# Nanobody mutations against a Photobacterium DUF1311 protein

The target is a DUF1311 domain-containing protein from Photobacterium.

Target sequence: MSKLLTNVTLATAFLVPVFFSYANAAEPAGNSIVVQSCVENQNLDEQGLIHCYQQAEMTAKDQVFNLSGQGEHYKTSINKRCQQLEVQLKSNTTLIKSEKAAKIAACYANGWSNARDEVLNEKY

Starting nanobody, numbered sequentially: QVQLVESGGGLVQAGGSLRLSCAASGYISAIFAIGWFRQAPGKEREGVAAMSLVTDSTLYADSVKGRFTISRDKGKNTVYLQMDSLKPEDTATYYCAAQTDYGPGAKYRHWGQGTQVTVSS

In silico complex, binder last:
Amino acid sequence: MSKLLTNVTLATAFLVPVFFSYANAAEPAGNSIVVQSCVENQNLDEQGLIHCYQQAEMTAKDQVFNLSGQGEHYKTSINKRCQQLEVQLKSNTTLIKSEKAAKIAACYANGWSNARDEVLNEKY
Amino acid sequence: QVQLVESGGGLVQAGGSLRLSCAASGYISAIFAIGWFRQAPGKEREGVAAMSLVTDSTLYADSVKGRFTISRDKGKNTVYLQMDSLKPEDTATYYCAAQTDYGPGAKYRHWGQGTQVTVSS
């Protein structure tokens, strides 16, 4: 039984035109529920948030390697994308070090979570 | 948790100006971008302006270029929309929204409550 009145996920999944995104939307959309649960957790400090992202990354990465022969391909593409983010963050003079670390951790968590979702979707 | 609160809406005559504010709180370090969106009654929500918090790059809808400016304060978690030369067609509820994902499939998942802008002729 689904309760529409309290389904915050449905209310927050509102779609908007993709060209107003500074995150790359050229690849198929993933379902990043695990990464979103990190952001929605009210009981974390910033180090706790980074740890949540790192756990999500490790879990999703292990699942991709266990479910697919494409683990090294995903690793290469995720590393390329997140290293590009690291370069952009190095040039940024507004953000402090801990903010940059959180964004880098989020990049890897999102990358592997999206890869896991793609692998699961392809097994049909 | 990420929270967004808009302010600065109101009633203004055509040709006038307003400045909207979007105050962010909670896990600010998780925000990659903030955008402004608007929705008039009976119409679909549309993007107005957006800013990357990684590069400070900006984007604008064609209908507002040259009239609207998105900006942020250094050291504050607030993003602004300066709206000049307002037209009755700009009448809408204005929302700020945040992206906390990076990479393929990133979307604006965190939304404020909205602030009303009404432009009278």
């Amino acid at each position: 039984m689904s309760k529409l009145l309290t389904n915050v996920t449905l209310a927050t999944a509102f779609l908007v035109p993709v060209f107003f995104s500074y995150a790359n939307a050229a690849e198929p959309a993933g379902n990043s529920i695990v990464v979103q649960s990190c952001v929605e957790n009210q009981n974390l400090d910033e180090q706790g948030l980074i740890h949540c992202y790192q756990q999500a990354e490790m879990t999703a990465k292990d699942q991709v390697f266990n479910l697919s022969g494409q683990g090294e391909h995903y690793k290469t593409s995720i590393n390329k994308r997140c290293q590009q983010l690291e370069v952009q963050l190095k040039s940024n003079t507004t953000l402090i070090k801990s903010e940059k670390a959180a964004k880098i951790a989020a990049c890897y968590a999102n990358g592997w979570s999206n890869a896991r979702d793609e692998v699961l979707n392809e097994k049909y | 948790q990420v929270q967004l609160v808009e302010s600065g809406g109101g009633l203004v005559q055509a040709g006038g100006s307003l400045r909207l504010s979007c105050a962010a709180s909670g896990y600010i370090s998780a925000i990659f971008a903030i955008g402004w969106f608007r929705q008039a009654p009976g119409k679909e929500r549309e993007g107005v302006a957006a800013m990357s918090l990684v590069t400070d790059s900006t984007l604008y809808a064609d209908s507002v270029k040259g009239r609207f400016t998105i900006s942020r304060d250094k050291g504050k978690n607030t993003v602004y929309l300066q709206m000049d030369s307002l037209k009755p067609e700009d009448t809408a509820t204005y929302y700020c929204a945040a992206q906390t994902d990076y990479g393929p499939g990133a979307k604006y998942r965190h939304w404020g409550q909205g602030t009303q802008v009404t432009v009278s002729s």

All structures and outcomes here are computational predictions about the interface, not measurements.

## Y27L

What happens when leucine replaces the binder's Y27 in CDR1?

Result: Predicted affinity increases, and this variant becomes the parent. Tyrosine contacts target V39, N41, L44 and L49, hydrogen bonding to the N41 and L44 backbones. Leucine loses those bonds but, in a shifted pose, meets V39, L44, D45 and L49. This largely aliphatic patch may suit a compact hydrophobic side chain.

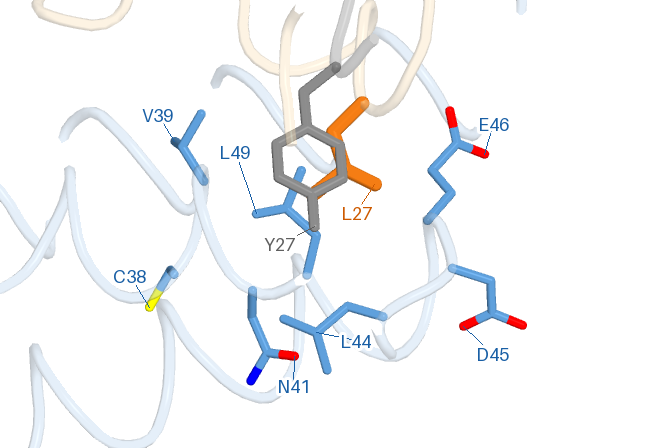
Y27L beside target V39, L44 and L49, with the old side chain gray, the new one orange and target residues blue. Here and below, any dashes link polar atoms that lie close in one sampled model; the text follows the consensus of the predictions, so the two can differ.

## D56Y

How does D56Y in CDR2 fare?

Result: The variant is more likely to bind, by the model, and the mutation is kept. Aspartate only grazes target T94, whereas tyrosine rests against N92 and T94 and hydrogen bonds to N92. Its longer reach into this loop probably helps.

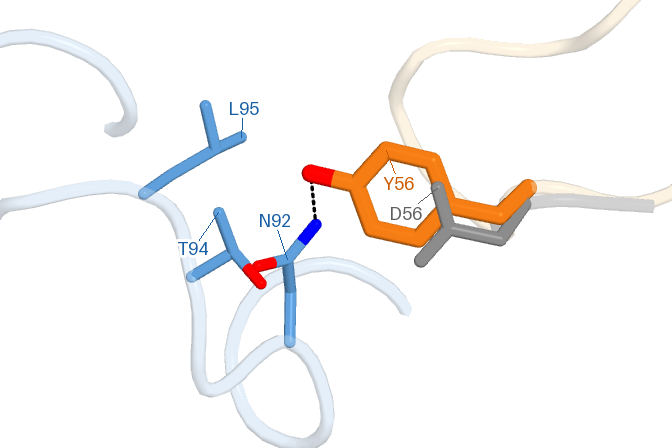
D56Y near target N92, T94 and L95.

## F32M

What follows from F32M in CDR1?

Result: Predicted affinity decreases sharply, so F32 stays. The ring lies against target L85, K103 and A106, while methionine retains only K103. A flexible chain seems to bridge these helical residues less well than a broad, rigid ring.

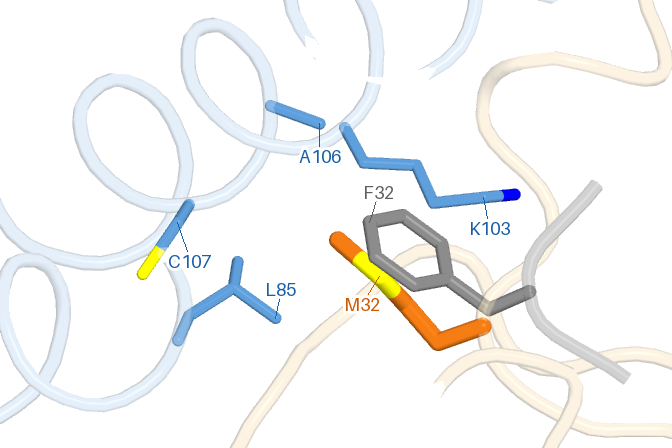
F32M with target L85, K103 and A106.

## G103L

What does G103L do in CDR3?

Result: Predicted affinity increases, making this the new parent. Glycine merely brushes target R81; leucine lies along N110 and N114. Binder D101 and the Y102 backbone also gain hydrogen bonds to target N110, so the benefit may come partly from how the loop settles.

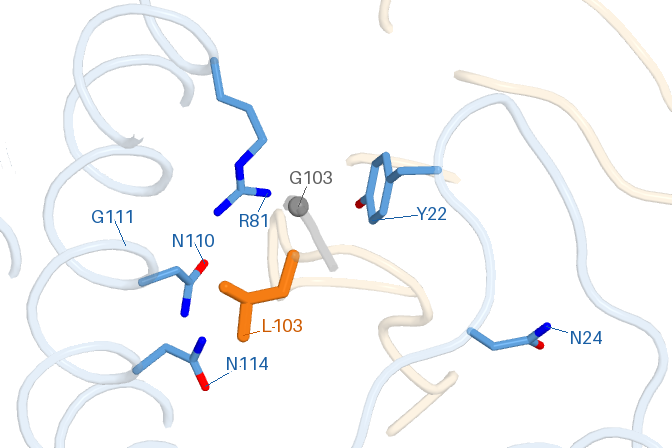
G103L near target R81, N110 and N114.

## K107Y

How does the CDR3 mutation K107Y compare with the parent?

Result: Predicted affinity is about the same, and the parent stands. Lysine skims target E27, while tyrosine contacts A26, E27 and P28. Binder D101 loses its hydrogen bond to target N110, possibly offsetting the added contacts.

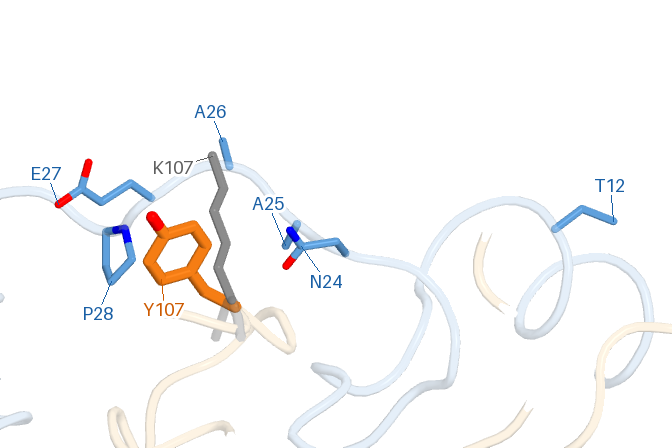
K107Y beside target A26, E27 and P28.

## Q99I

What if isoleucine replaces Q99 in CDR3?

Result: The model finds binding about equally likely, and Q99 is retained. Glutamine has only marginal contact with target F20 and Y22, and isoleucine finds no lasting partner. Neither appears to contribute much.

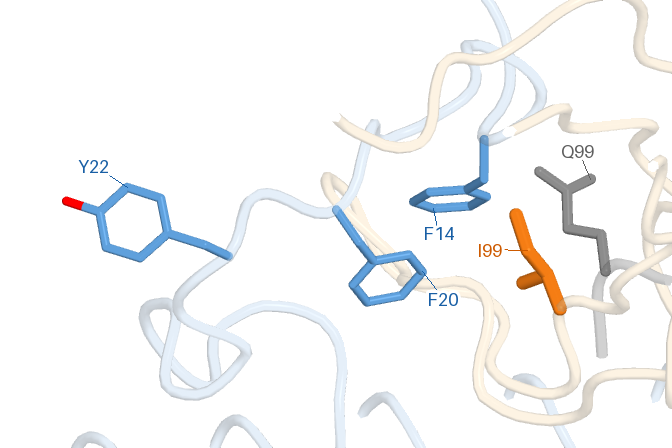
Q99I with target F14, F20 and Y22.

## L103A

What is the effect of shortening CDR3's new leucine through L103A?

Result: Predicted affinity hardly changes, so L103 remains. Alanine only brushes target N110 and N114, which leucine covers, but binder D101 and P104 gain hydrogen bonds to the backbones of target S32 and G30. Since alanine does about as well, leucine's advantage over glycine may reflect a less flexible loop more than bulk.

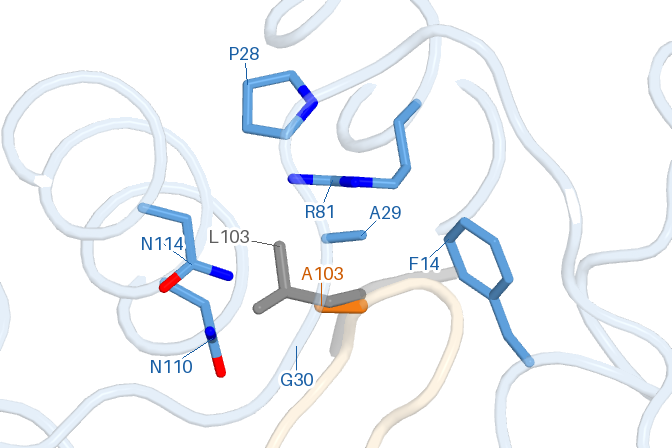
L103A near target G30, R81, N110 and N114.

## S52I

How does the design respond to S52I in CDR2?

Result: It is far less likely to bind, by the model, and S52 stays. Serine sits against target F20, while isoleucine makes no stable contact. In the altered pose, binder F32 also loses target L85 and A106. The branched side chain may be too bulky for the parent's arrangement.

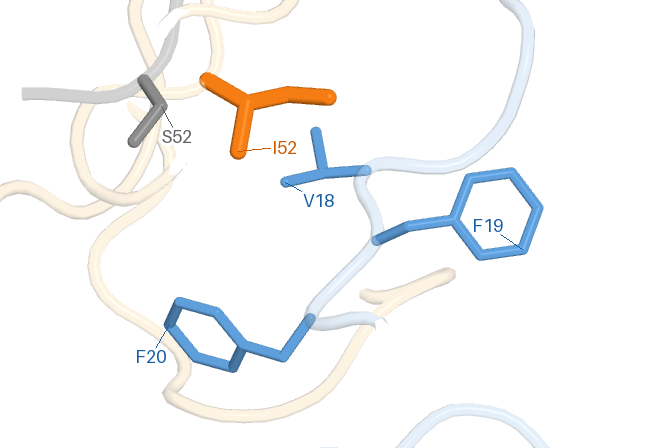
S52I with target V18, F19 and F20.

## S57G

What comes of removing a CDR2 side chain with S57G?

Result: Predicted affinity holds roughly steady, and the parent is unchanged. Serine scarcely reaches target F20 and glycine has no consistent contact, suggesting there is little to lose here.

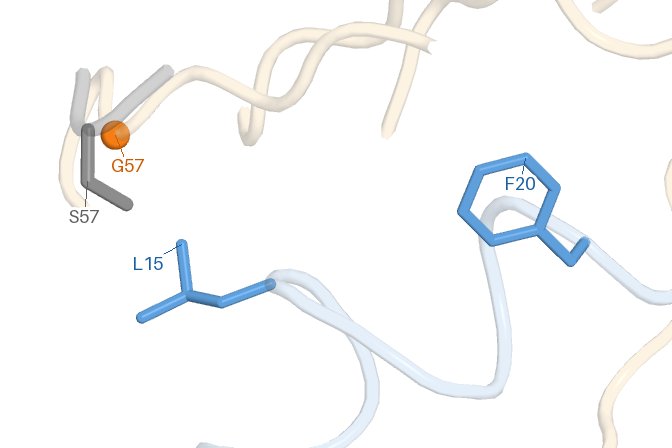
S57G with target L15 and F20.

## P104G

What happens when glycine replaces P104 in CDR3?

Result: Predicted affinity decreases, so proline is kept. Its ring contacts target Y22 and R81, both of which glycine loses, and binder D101 no longer hydrogen bonds to target N110. Proline probably supplies both contact surface and loop rigidity.

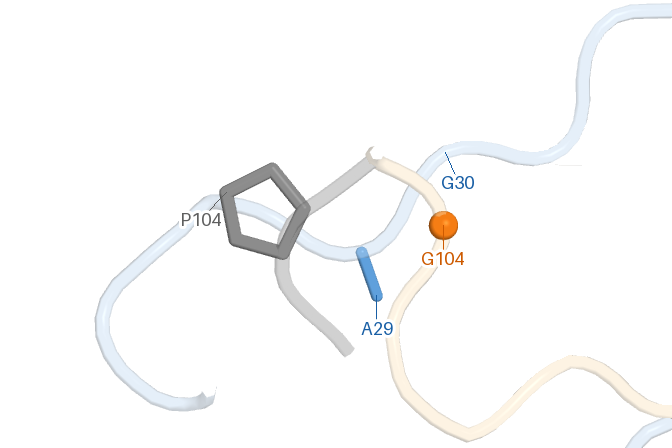
P104G near target A29 and G30, with the old binder laid onto the new pose.

## L59I

Does L59I in CDR2 change the prediction?

Result: Modelled affinity stays about level, and L59 remains. Both isomers contact target F19 and F20, with isoleucine also reaching V16. Either hydrophobic shape apparently suits these aromatic rings.

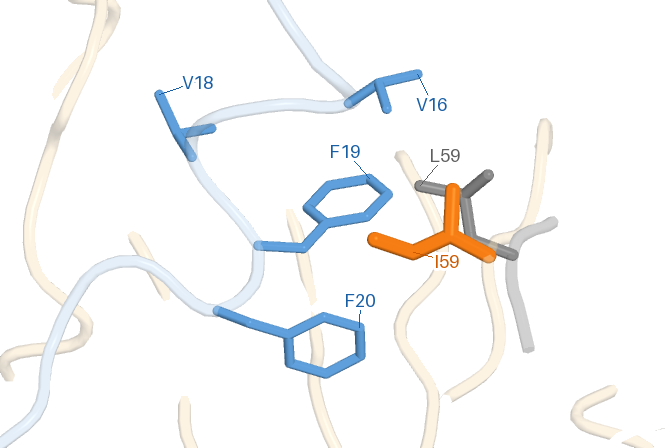
L59I beside target V16, F19 and F20.

## Y108R

How does Y108R in CDR3 fare?

Result: Predicted affinity decreases greatly, and the parent keeps Y108. Tyrosine only grazes target F20, whereas arginine contacts Q36 and hydrogen bonds to N110. Those local gains do not explain the drop. The cost may lie in the shifted pose, where binder S29 loses target E99 and the binder's Y102 backbone loses its bond to N110.

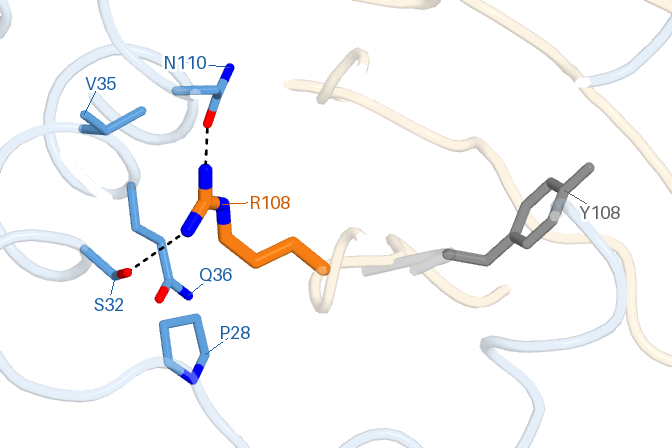
Y108R near target Q36 and N110, with the old binder superimposed on the new pose.

## Y102Q

What does exchanging CDR3's Y102 for glutamine do?

Result: By the model, binding becomes less likely, so Y102 stays. Tyrosine nestles against target R81, L85 and C107, with backbone hydrogen bonds to R81 and N110. Glutamine holds none of these steadily, suggesting that this helical surface favors a large aromatic side chain.

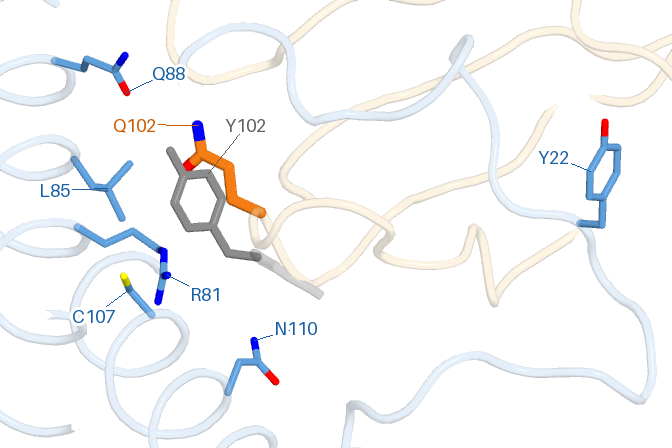
Y102Q with target R81, L85, C107 and N110.

## S29K

What happens when S29K puts a positive charge in CDR1?

Result: Predicted affinity decreases steeply, and the mutation is dropped. Lysine preserves serine's contacts with target E46 and E99 and its backbone hydrogen bond to K103, but loses the hydrogen bond to E46. No salt bridge replaces it, so a short, well-placed hydroxyl may matter more than complementary charge.

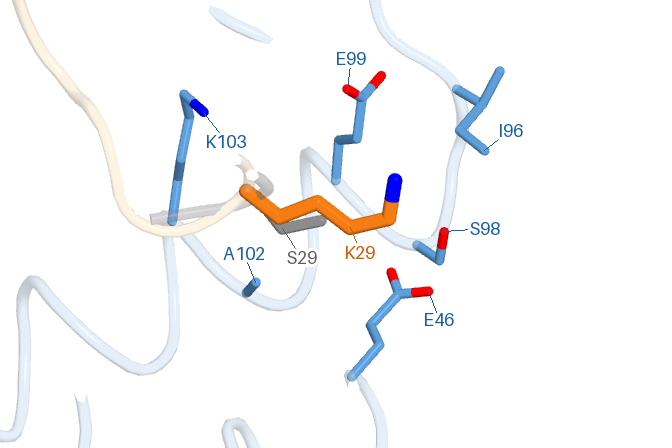
S29K beside target E46, E99 and K103.

## S29D

What happens when S29D puts a negative charge there?

Result: The variant is much less likely to bind, by the model, and serine remains. Aspartate hydrogen bonds to target Y53 and contacts A102, but loses serine's bonds to E46 and K103 and sits close to E46's negative charge. Repulsion probably contributes, though both substitutions at this position share the loss of the E46 bond.

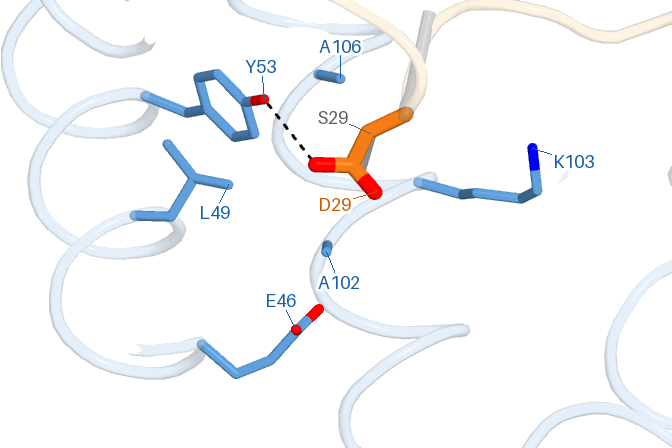
S29D near target E46, Y53 and A102, with the old binder overlaid on the new pose.

## The resulting design

The best design carries Y27L, D56Y and G103L. Its predicted affinity is far higher than the starting nanobody's, and its interface is modelled with confidence.

Final sequence: QVQLVESGGGLVQAGGSLRLSCAASGLISAIFAIGWFRQAPGKEREGVAAMSLVTYSTLYADSVKGRFTISRDKGKNTVYLQMDSLKPEDTATYYCAAQTDYLPGAKYRHWGQGTQVTVSS

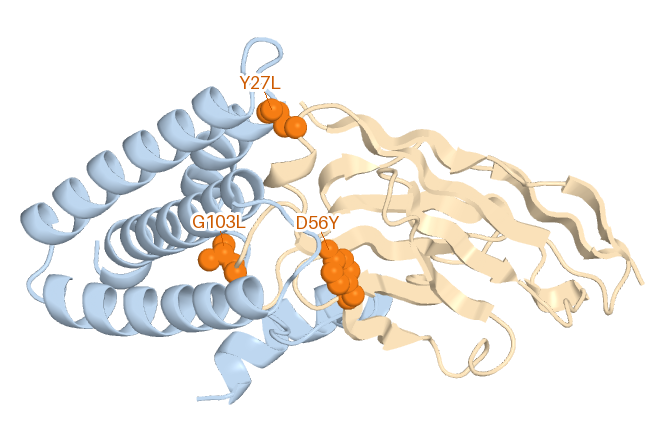
The final complex, with the target pale blue, the binder pale orange and the Y27L, D56Y and G103L side chains as orange spheres.

## What this target wants from a binder

In CDR1, the predictions favor leucine at 27 against target V39, L44 and L49, serine at 29 bonding to target E46, and an aromatic ring at 32 across target L85, K103 and A106. In CDR2, they favor a small residue at 52 beside target F20, tyrosine at 56 reaching target N92 and T94, and leucine or isoleucine at 59 against target F19 and F20. In CDR3, they favor tyrosine at 102 and proline at 104 near target R81, leucine or alanine between them, and tyrosine over arginine at 108.

The predictions argue against either charge at binder position 29, methionine at 32, branched bulk at 52, glutamine at 102, and glycine at 103 or 104. The mutations tried at 57, 99 and 107 make little difference. Every mutation shifts the modelled pose, so a new contact is best weighed against what is lost elsewhere.